# Designing a minibinder for SecB

The target is preprotein translocase subunit SecB from Variovorax.

Target sequence: MNAQILHLDRIEFSTIKIETNSGEFTRDDTFPQLTFDFDNVTVLTRSDLLFPPDQAEDPRAFILIYGIKVESDSAKKKEIQIPYDIEIEALGYFRYVGGDEFKGAERFRAVRFSGYQILYGAIREMVSNLTARGRNGLWHLPARNFGAVAKSRSDQDEENRQELLKTLSAPNTPAAKTIENKSPKRNRAKQAE

Starting binder: DWVDINNPLPIFRLKDGKIIMSQGDEEREVTEEEFEQHLEKLEEDGHPARAERYREKYKDKLQ

Here is the predicted structure of the unmutated complex.
């Protein structure tokens, strides 16, 4: 029996942008990829985690959104040429299938930690696939650790969930609750942070 | 809100009436004065919408 906490139902890419830049680039002698030091470039990221508001008491369905952007203006030194401009955003559709061993912030942390690794991995493979036959050569994004950001963002997620629960439990006019039961609109991410 | 992956912005939350700041691997309590200073820095660094969202969210704590 597999002890699995999180199911990935689907990955989709909402943005795939790549542009080949001019310049001269060095290929590795042993491997079919560019020799490139990512310490010389600013890699931009953004993310968001969504769950249906009607699951606020026990969130189980999640959409994690994760984006990566590298542009020619991201070089930290004037001499550094960036072989490709990229902007890729992925959405991961996850289900938490674990038990009550992870609740609140710990559940959000589990989703974000695994989700970031999965989505960043998918973006890394997309970049590798897109550049494998690229004019400037194969460009491979580096590995990354998501532990700290997963923790800090999950603590904030739990705070937001608790505020949502207060809103849902606030006194309401009785006529507005269930008289005409229409499906609530699917919760889009709160306005971009 | 594109952010440098290697130079993260501070993330704030409330815990027991106190403002907790996380940045990178570090987490600590900040005073209301320190919080406002960090929000001003966010504005200077090109993140005014992010700073305004935190001000609105925690406005009862900004005195």

All structures and binding effects here are computed, not measured.

## Step 1

Problem: Which way does affinity move when the binder takes Leu14 to Lys and Asp25 to Gly?

Solution: Predicted affinity stays about level, so the starting design remains the current lead. Position 14, on the binder's first strand, hydrogen-bonds to target Glu159 through its backbone, which lysine can also do. Loop position 25 only grazes target Ala148 either way.

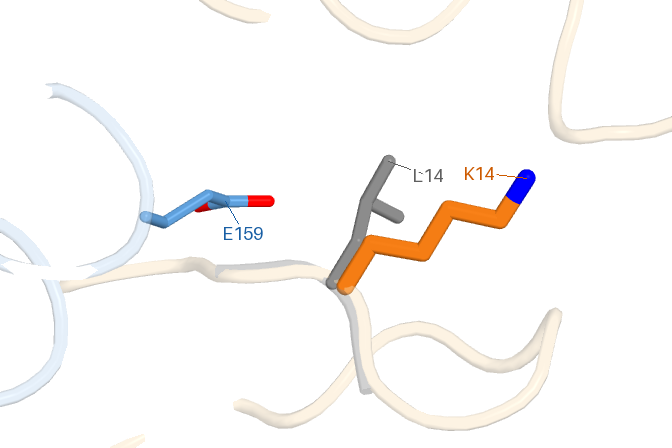
Leu14 to Lys beside target Glu159, with the old side chain gray, the new one orange and the target blue. The close-ups each come from a single predicted structure, whose polar contacts are dashed; the text counts only contacts that most of the models share.

## Step 2

Problem: How do Asp1 to Glu, Val3 to Ala, Ile5 to Tyr and Tyr58 to Glu alter the binder's recognition of SecB?

Solution: Predicted recognition worsens, and no reliable pose emerges. In the current lead, Val3 and Ile5 pair backbones with target Thr45 and Val43, while Tyr58 hydrogen-bonds to target Glu159. Tyrosine at 5 might crowd that pairing, and glutamate at 58 might repel Glu159, but neither is tested alone.

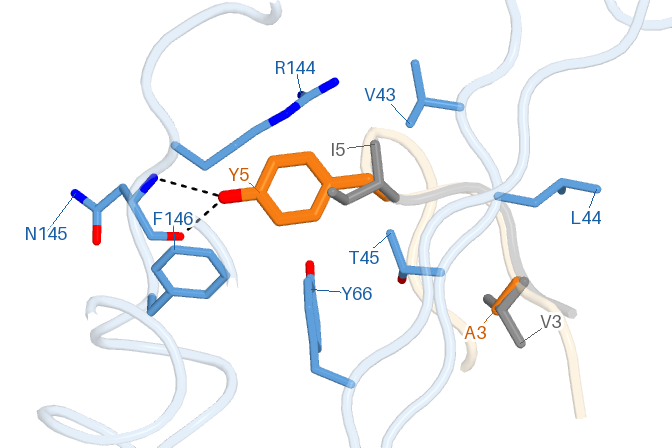
Ile5 to Tyr and Val3 to Ala near target Val43, Thr45 and Arg144.

## Step 3

Problem: Would the binder mutations Arg13 to Phe, Leu14 to Phe, His47 to Arg and Lys61 to Arg disrupt binding?

Solution: No, they enhance predicted binding, and all four enter the current lead. Position 13 gives up a salt bridge with target Asp155 but now rests against both Asp155 and Gln156. Arg61, on the binder's second helix, gains a salt bridge with target Glu159. Position 14 loses its backbone hydrogen bond, and position 47 has no lasting contact either way. The credit cannot be divided from this step alone.

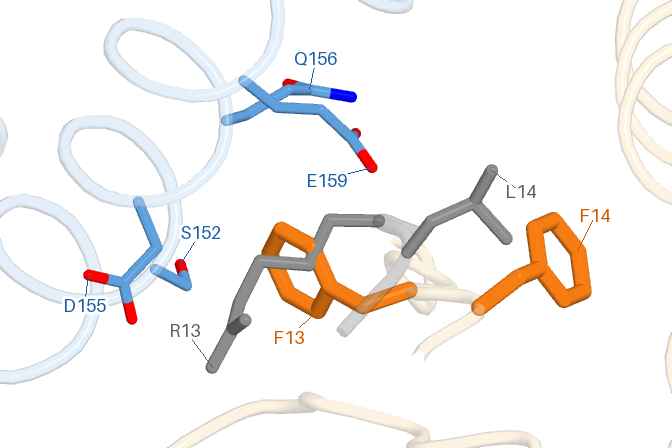
Arg13 to Phe and Leu14 to Phe near target Asp155, Gln156 and Glu159.

## Step 4

Problem: Does Lys57 to Leu, on the binder's second helix, damage binding?

Solution: It does; modelled binding suffers. Lysine forms a salt bridge with target Glu159, whereas uncharged leucine finds no steady partner. Binder Arg61 loses its bridge to Glu159 too, so weaker charge pairing is a likely cause.

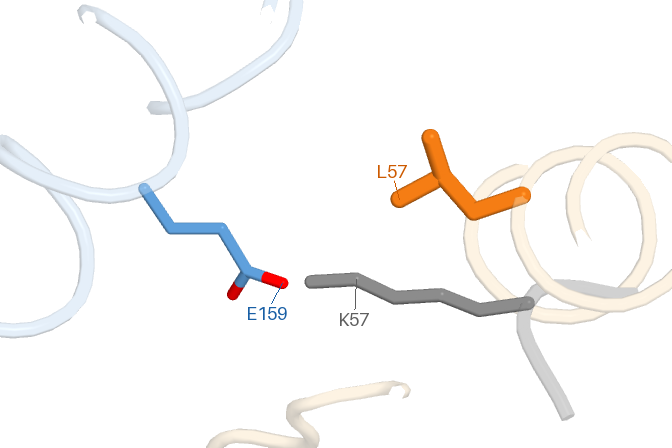
Lys57 to Leu beside target Glu159.

## Step 5

Problem: What is the verdict on Ile5 to Thr, Gly24 to Lys, Asp25 to Asn and Ala49 to Pro in the binder?

Solution: Highly detrimental in the prediction, which cannot place the binder with confidence. Binder Ile5 had nestled against target Val43, Thr45 and Arg144, while the other three only brushed the target. Smaller, polar threonine may weaken that packing, while losing a loop glycine or adding a helix proline could strain the fold.

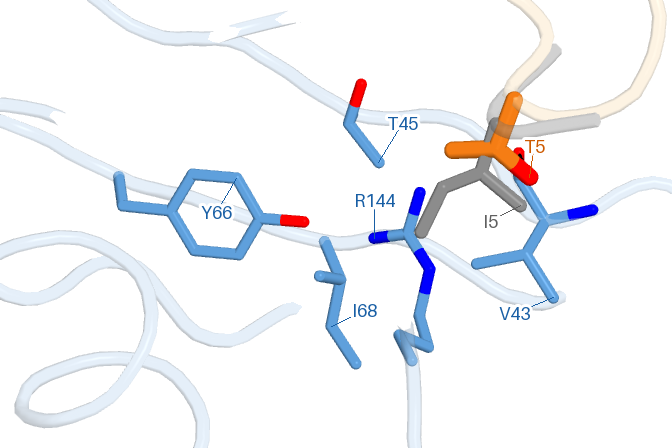
Ile5 to Thr near target Val43, Thr45 and Arg144.

## Step 6

Problem: True or false: Trp2 to Glu, Ile5 to Gln, Phe13 to Thr and Arg61 to Glu would cost the binder some binding?

Solution: True; predicted binding falls sharply, leaving no dependable pose. Three hydrophobic side chains turn polar, including binder Trp2, which had lain across the target's strands. Position 61 also takes the same charge as its former partner, target Glu159. Any of these could contribute.

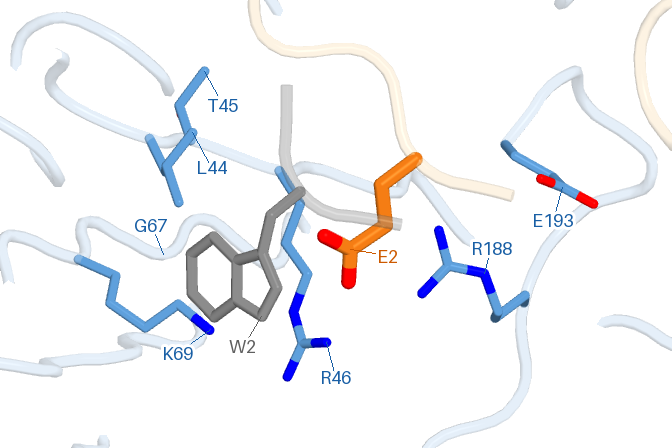
Trp2 to Glu, laid onto the earlier design's pose, near target Leu44, Arg46 and Lys69.

## Step 7

Problem: In which direction does affinity move with Ile19 to Leu, on the binder's second strand?

Solution: Upward, by prediction, and Leu19 joins the current lead. Neither side chain keeps contact with the target. Elsewhere, binder Phe12 and Phe14 regain backbone hydrogen bonds to target Gln156 and Glu159, and binder Ile11 shifts from target Ser152 to Arg153. The mutation may act indirectly, by settling the first strand.

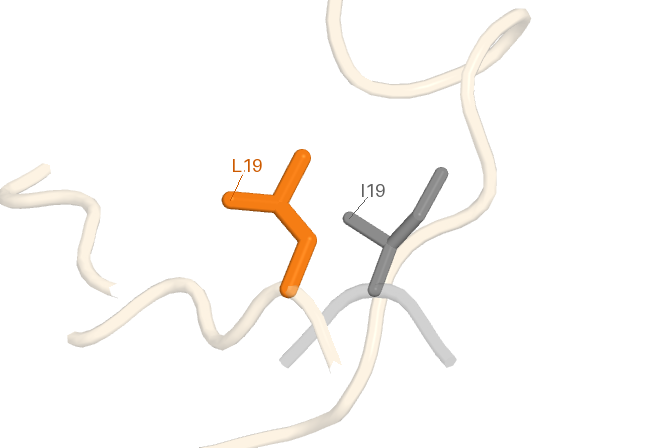
Ile19 to Leu, with no target residue near enough to draw.

## Step 8

Problem: How do the binder mutations Val3 to Ala, Ile5 to Ala, Phe14 to Ile and Arg61 to Gln affect recognition?

Solution: Computed recognition worsens. The backbone hydrogen bonds survive, and Ile14 adds contact with target Glu159. However, Ala5 no longer reaches target Thr45 or Arg144, and Gln61 forfeits salt bridges with target Glu159 and Glu163. These side-chain losses plausibly outweigh the gain.

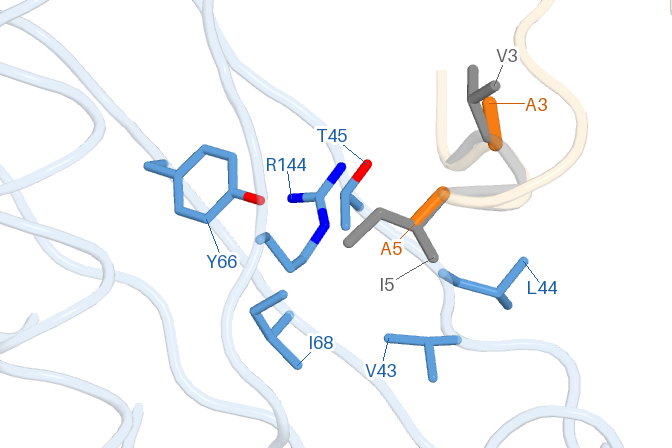
Ile5 to Ala and Val3 to Ala near target Val43, Thr45 and Arg144.

## Step 9

Problem: Would reverting binder Phe13 to Arg disrupt binding?

Solution: Yes, predicted binding is severely disrupted. Arginine restores the salt bridge with target Asp155 and touches Ser152, but loses the ring's packing against Gln156 and Glu159. Covering this helix seems to matter more than pairing a charge here, which suggests that Phe13 contributes to the gain in step 3.

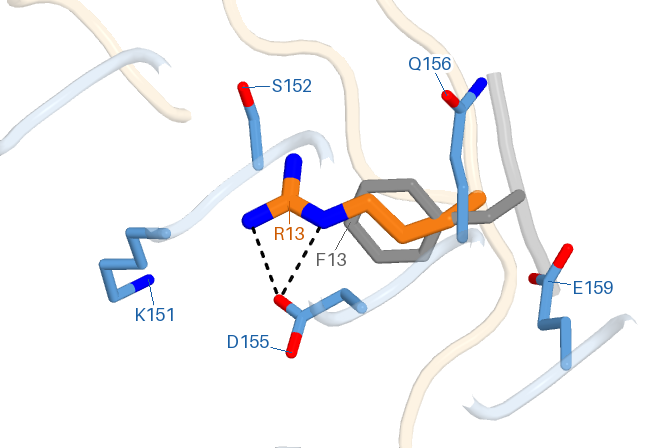
Phe13 to Arg near target Ser152, Asp155, Gln156 and Glu159.

## Step 10

Problem: Do Val3 to Ile, Ile11 to Ala, Phe13 to Trp and Tyr54 to Leu damage the binder's hold?

Solution: They do; modelled binding suffers greatly. Ala11 loses isoleucine's packing against target Arg153 and Gln156, Leu54 lacks tyrosine's hydrogen bond to Gln156, and binder Lys15 loses its salt bridge with target Asp155. Trp13 keeps phenylalanine's partners and adds target Ser152, so the fault may lie elsewhere, though no mutation is isolated.

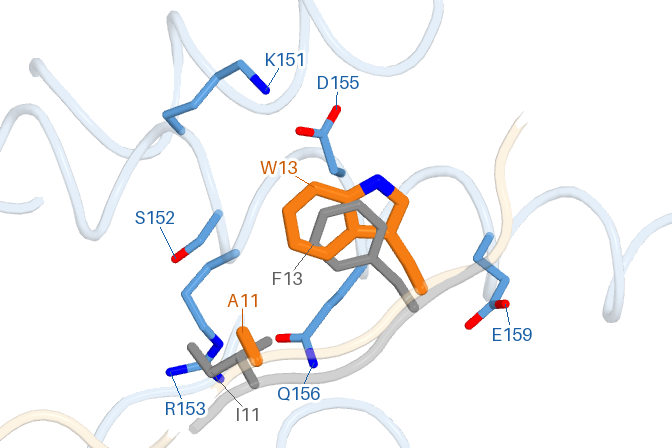
Phe13 to Trp and Ile11 to Ala near target Ser152, Arg153, Asp155 and Gln156.

## Step 11

Problem: Your verdict on the binder mutations Trp2 to Tyr and Lys15 to Asn?

Solution: Detrimental to predicted binding. The smaller ring keeps most of tryptophan's contacts but misses target Gly67 and Glu87. Asn15 escapes the like charge of target Lys151 but surrenders the salt bridge with Asp155. Either loss could be responsible.

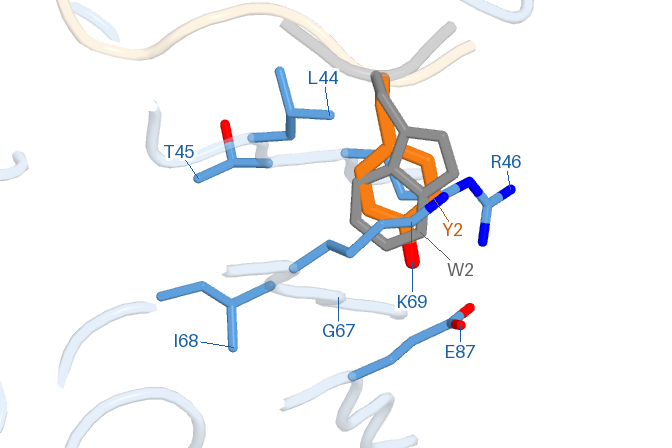
Trp2 to Tyr near target Leu44, Gly67, Lys69 and Glu87.

## Step 12

Problem: True or false: Phe13 to Leu would cost the binder some affinity?

Solution: True; predicted affinity drops. Leucine still meets target Asp155 and Gln156 but falls short of Glu159. The binder also loses Phe12's backbone bond to Gln156 and Arg61's bridge to Glu159. Hydrophobicity alone apparently cannot replace a broad, flat ring.

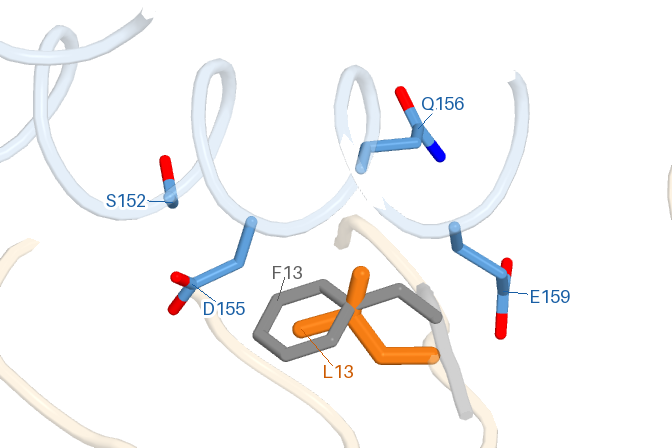
Phe13 to Leu near target Asp155, Gln156 and Glu159.

## Step 13

Problem: Where does affinity go with Phe14 to Tyr and Gln23 to Leu in the binder?

Solution: Predicted affinity rises, and both mutations pass into the current lead. Position 14 keeps its backbone bond to target Glu159, and position 23, on the second strand, still has no regular contact. Binder Arg61 even loses its bridge to Glu159 and approaches the like-charged target Lys166. The contacts do not explain this gain.

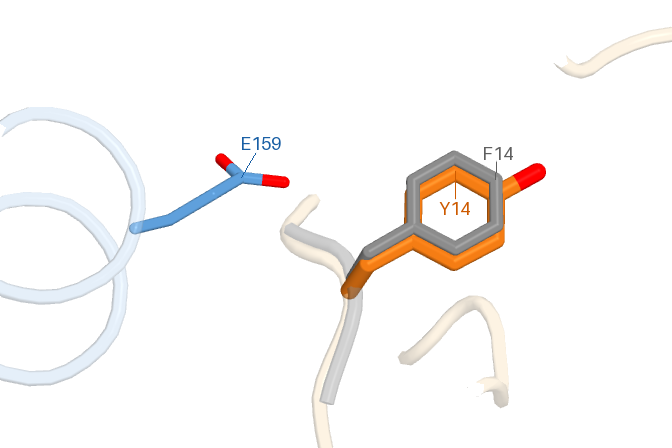
Phe14 to Tyr beside target Glu159.

## Step 14

Problem: How does Asp1 to Phe, at the binder's N-terminus, alter recognition?

Solution: Modelled recognition becomes much worse. Both side chains only skim target Thr45 and Arg46, and phenylalanine also grazes Glu193. Such faint contacts do not account for so large a loss.

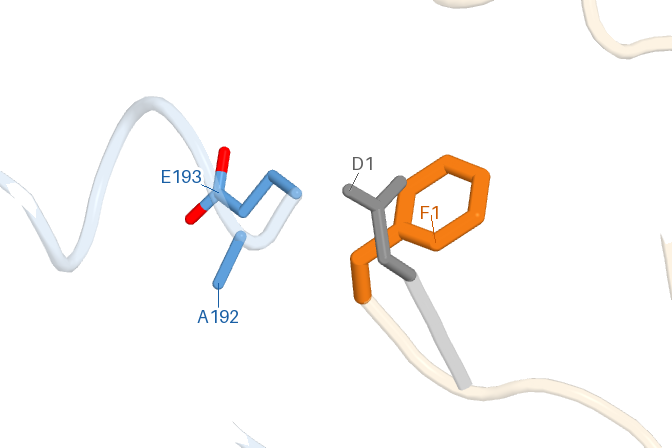
Asp1 to Phe near target Ala192 and Glu193.

## Step 15

Problem: Would Trp2 to His, in the binder's opening loop, disrupt binding?

Solution: Yes, expected binding falls steeply. Histidine retains target Leu44, Thr45 and Arg46 but loses Gly67, Ile68, Lys69 and Glu87. New contacts, including a salt bridge from binder Asp4 to target Lys76, do not compensate. Tryptophan's double ring is probably needed to span these strands.

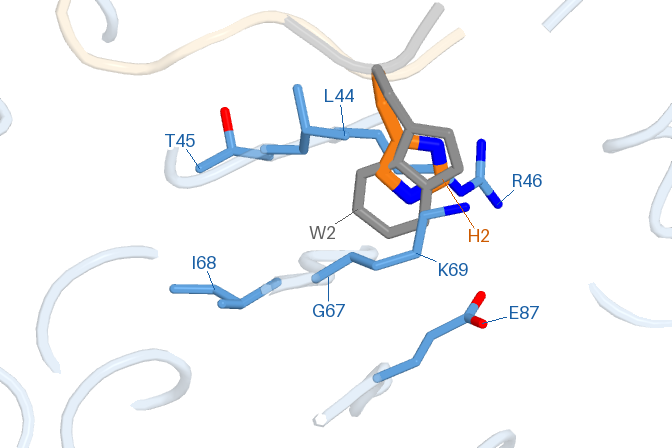
Trp2 to His near target Leu44, Arg46, Lys69 and Glu87.

## Step 16

Problem: Do the binder mutations Phe12 to Leu and Gly24 to Ile harm binding?

Solution: They do; computed binding suffers badly. The contacts say little, since position 12 keeps its backbone bond to target Gln156 and position 24 still just brushes target Ala148. The binder's own fold may need the ring at 12 or glycine's flexibility in the loop.

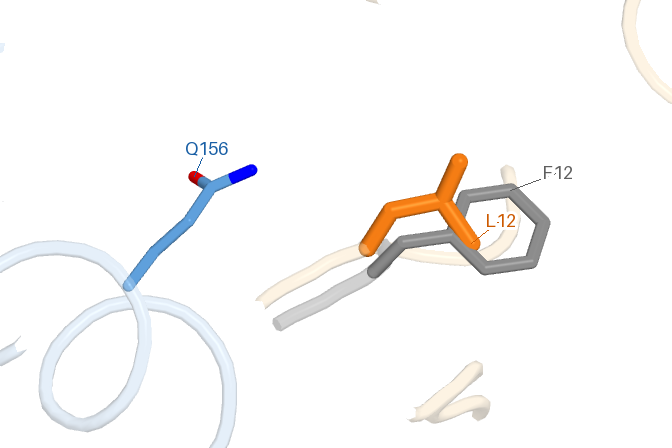
Phe12 to Leu beside target Gln156.

## Step 17

Problem: What is the verdict on binder Phe13 to Gln?

Solution: Strongly detrimental to predicted binding. Phenylalanine lies against target Asp155 and Gln156, whereas glutamine keeps only Asp155. As with arginine, a flexible polar side chain seems a poor substitute for the ring.

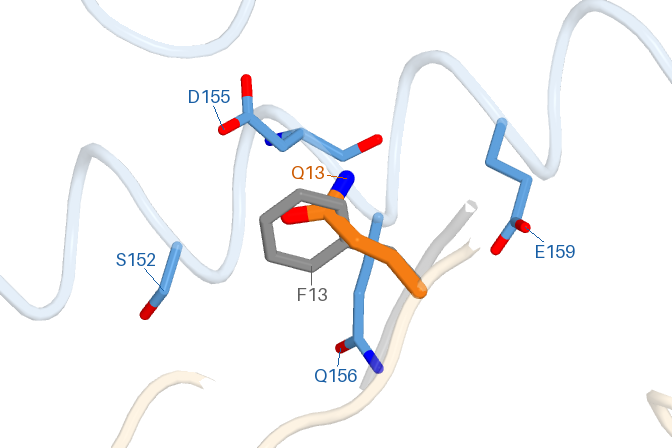
Phe13 to Gln near target Asp155, Gln156 and Glu159.

## What SecB wants from a binder

The best design comes from step 13 and is predicted to bind far better than the start, with a confidently modelled interface. It carries Arg13 to Phe, Leu14 to Tyr, Ile19 to Leu, Gln23 to Leu, His47 to Arg and Lys61 to Arg.

Final binder: DWVDINNPLPIFFYKDGKLIMSLGDEEREVTEEEFEQHLEKLEEDGRPARAERYREKYKDRLQ

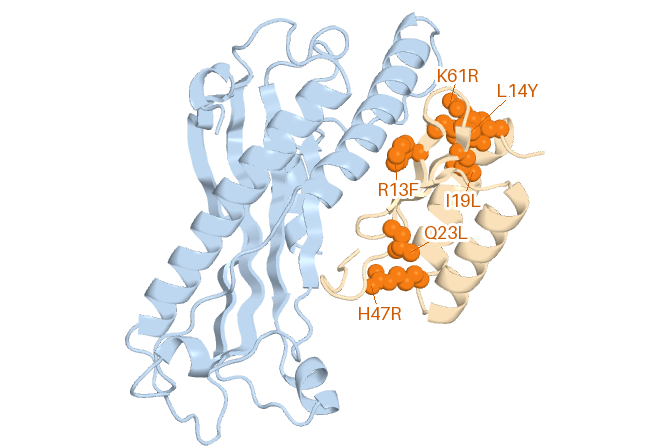
The final complex, with the target pale blue, the binder pale orange and side chains that differ from the start as orange spheres.

The predictions favor a binder that holds two surfaces. On the target's strands, they favor the large ring of binder Trp2, backbone pairing through positions 3 and 5, and an isoleucine at 5 that reaches target Val43, Thr45 and Arg144.

On the target's helix, they favor phenylalanine at binder position 13, despite the polar surroundings, with hydrophobic Ile11 alongside and positive Lys57 facing target Glu159. Binder Lys15, Tyr54 and Tyr58 add a salt bridge and hydrogen bonds, though none is tested alone. Away from the interface, leucine is preferred to isoleucine at binder position 19.

The predictions argue against smaller rings at binder position 2, arginine, glutamine or leucine at 13, leucine at 57 and phenylalanine at 1. They also favor keeping the binder's Phe12 and Gly24, whose joint replacement is costly even though their target contacts survive.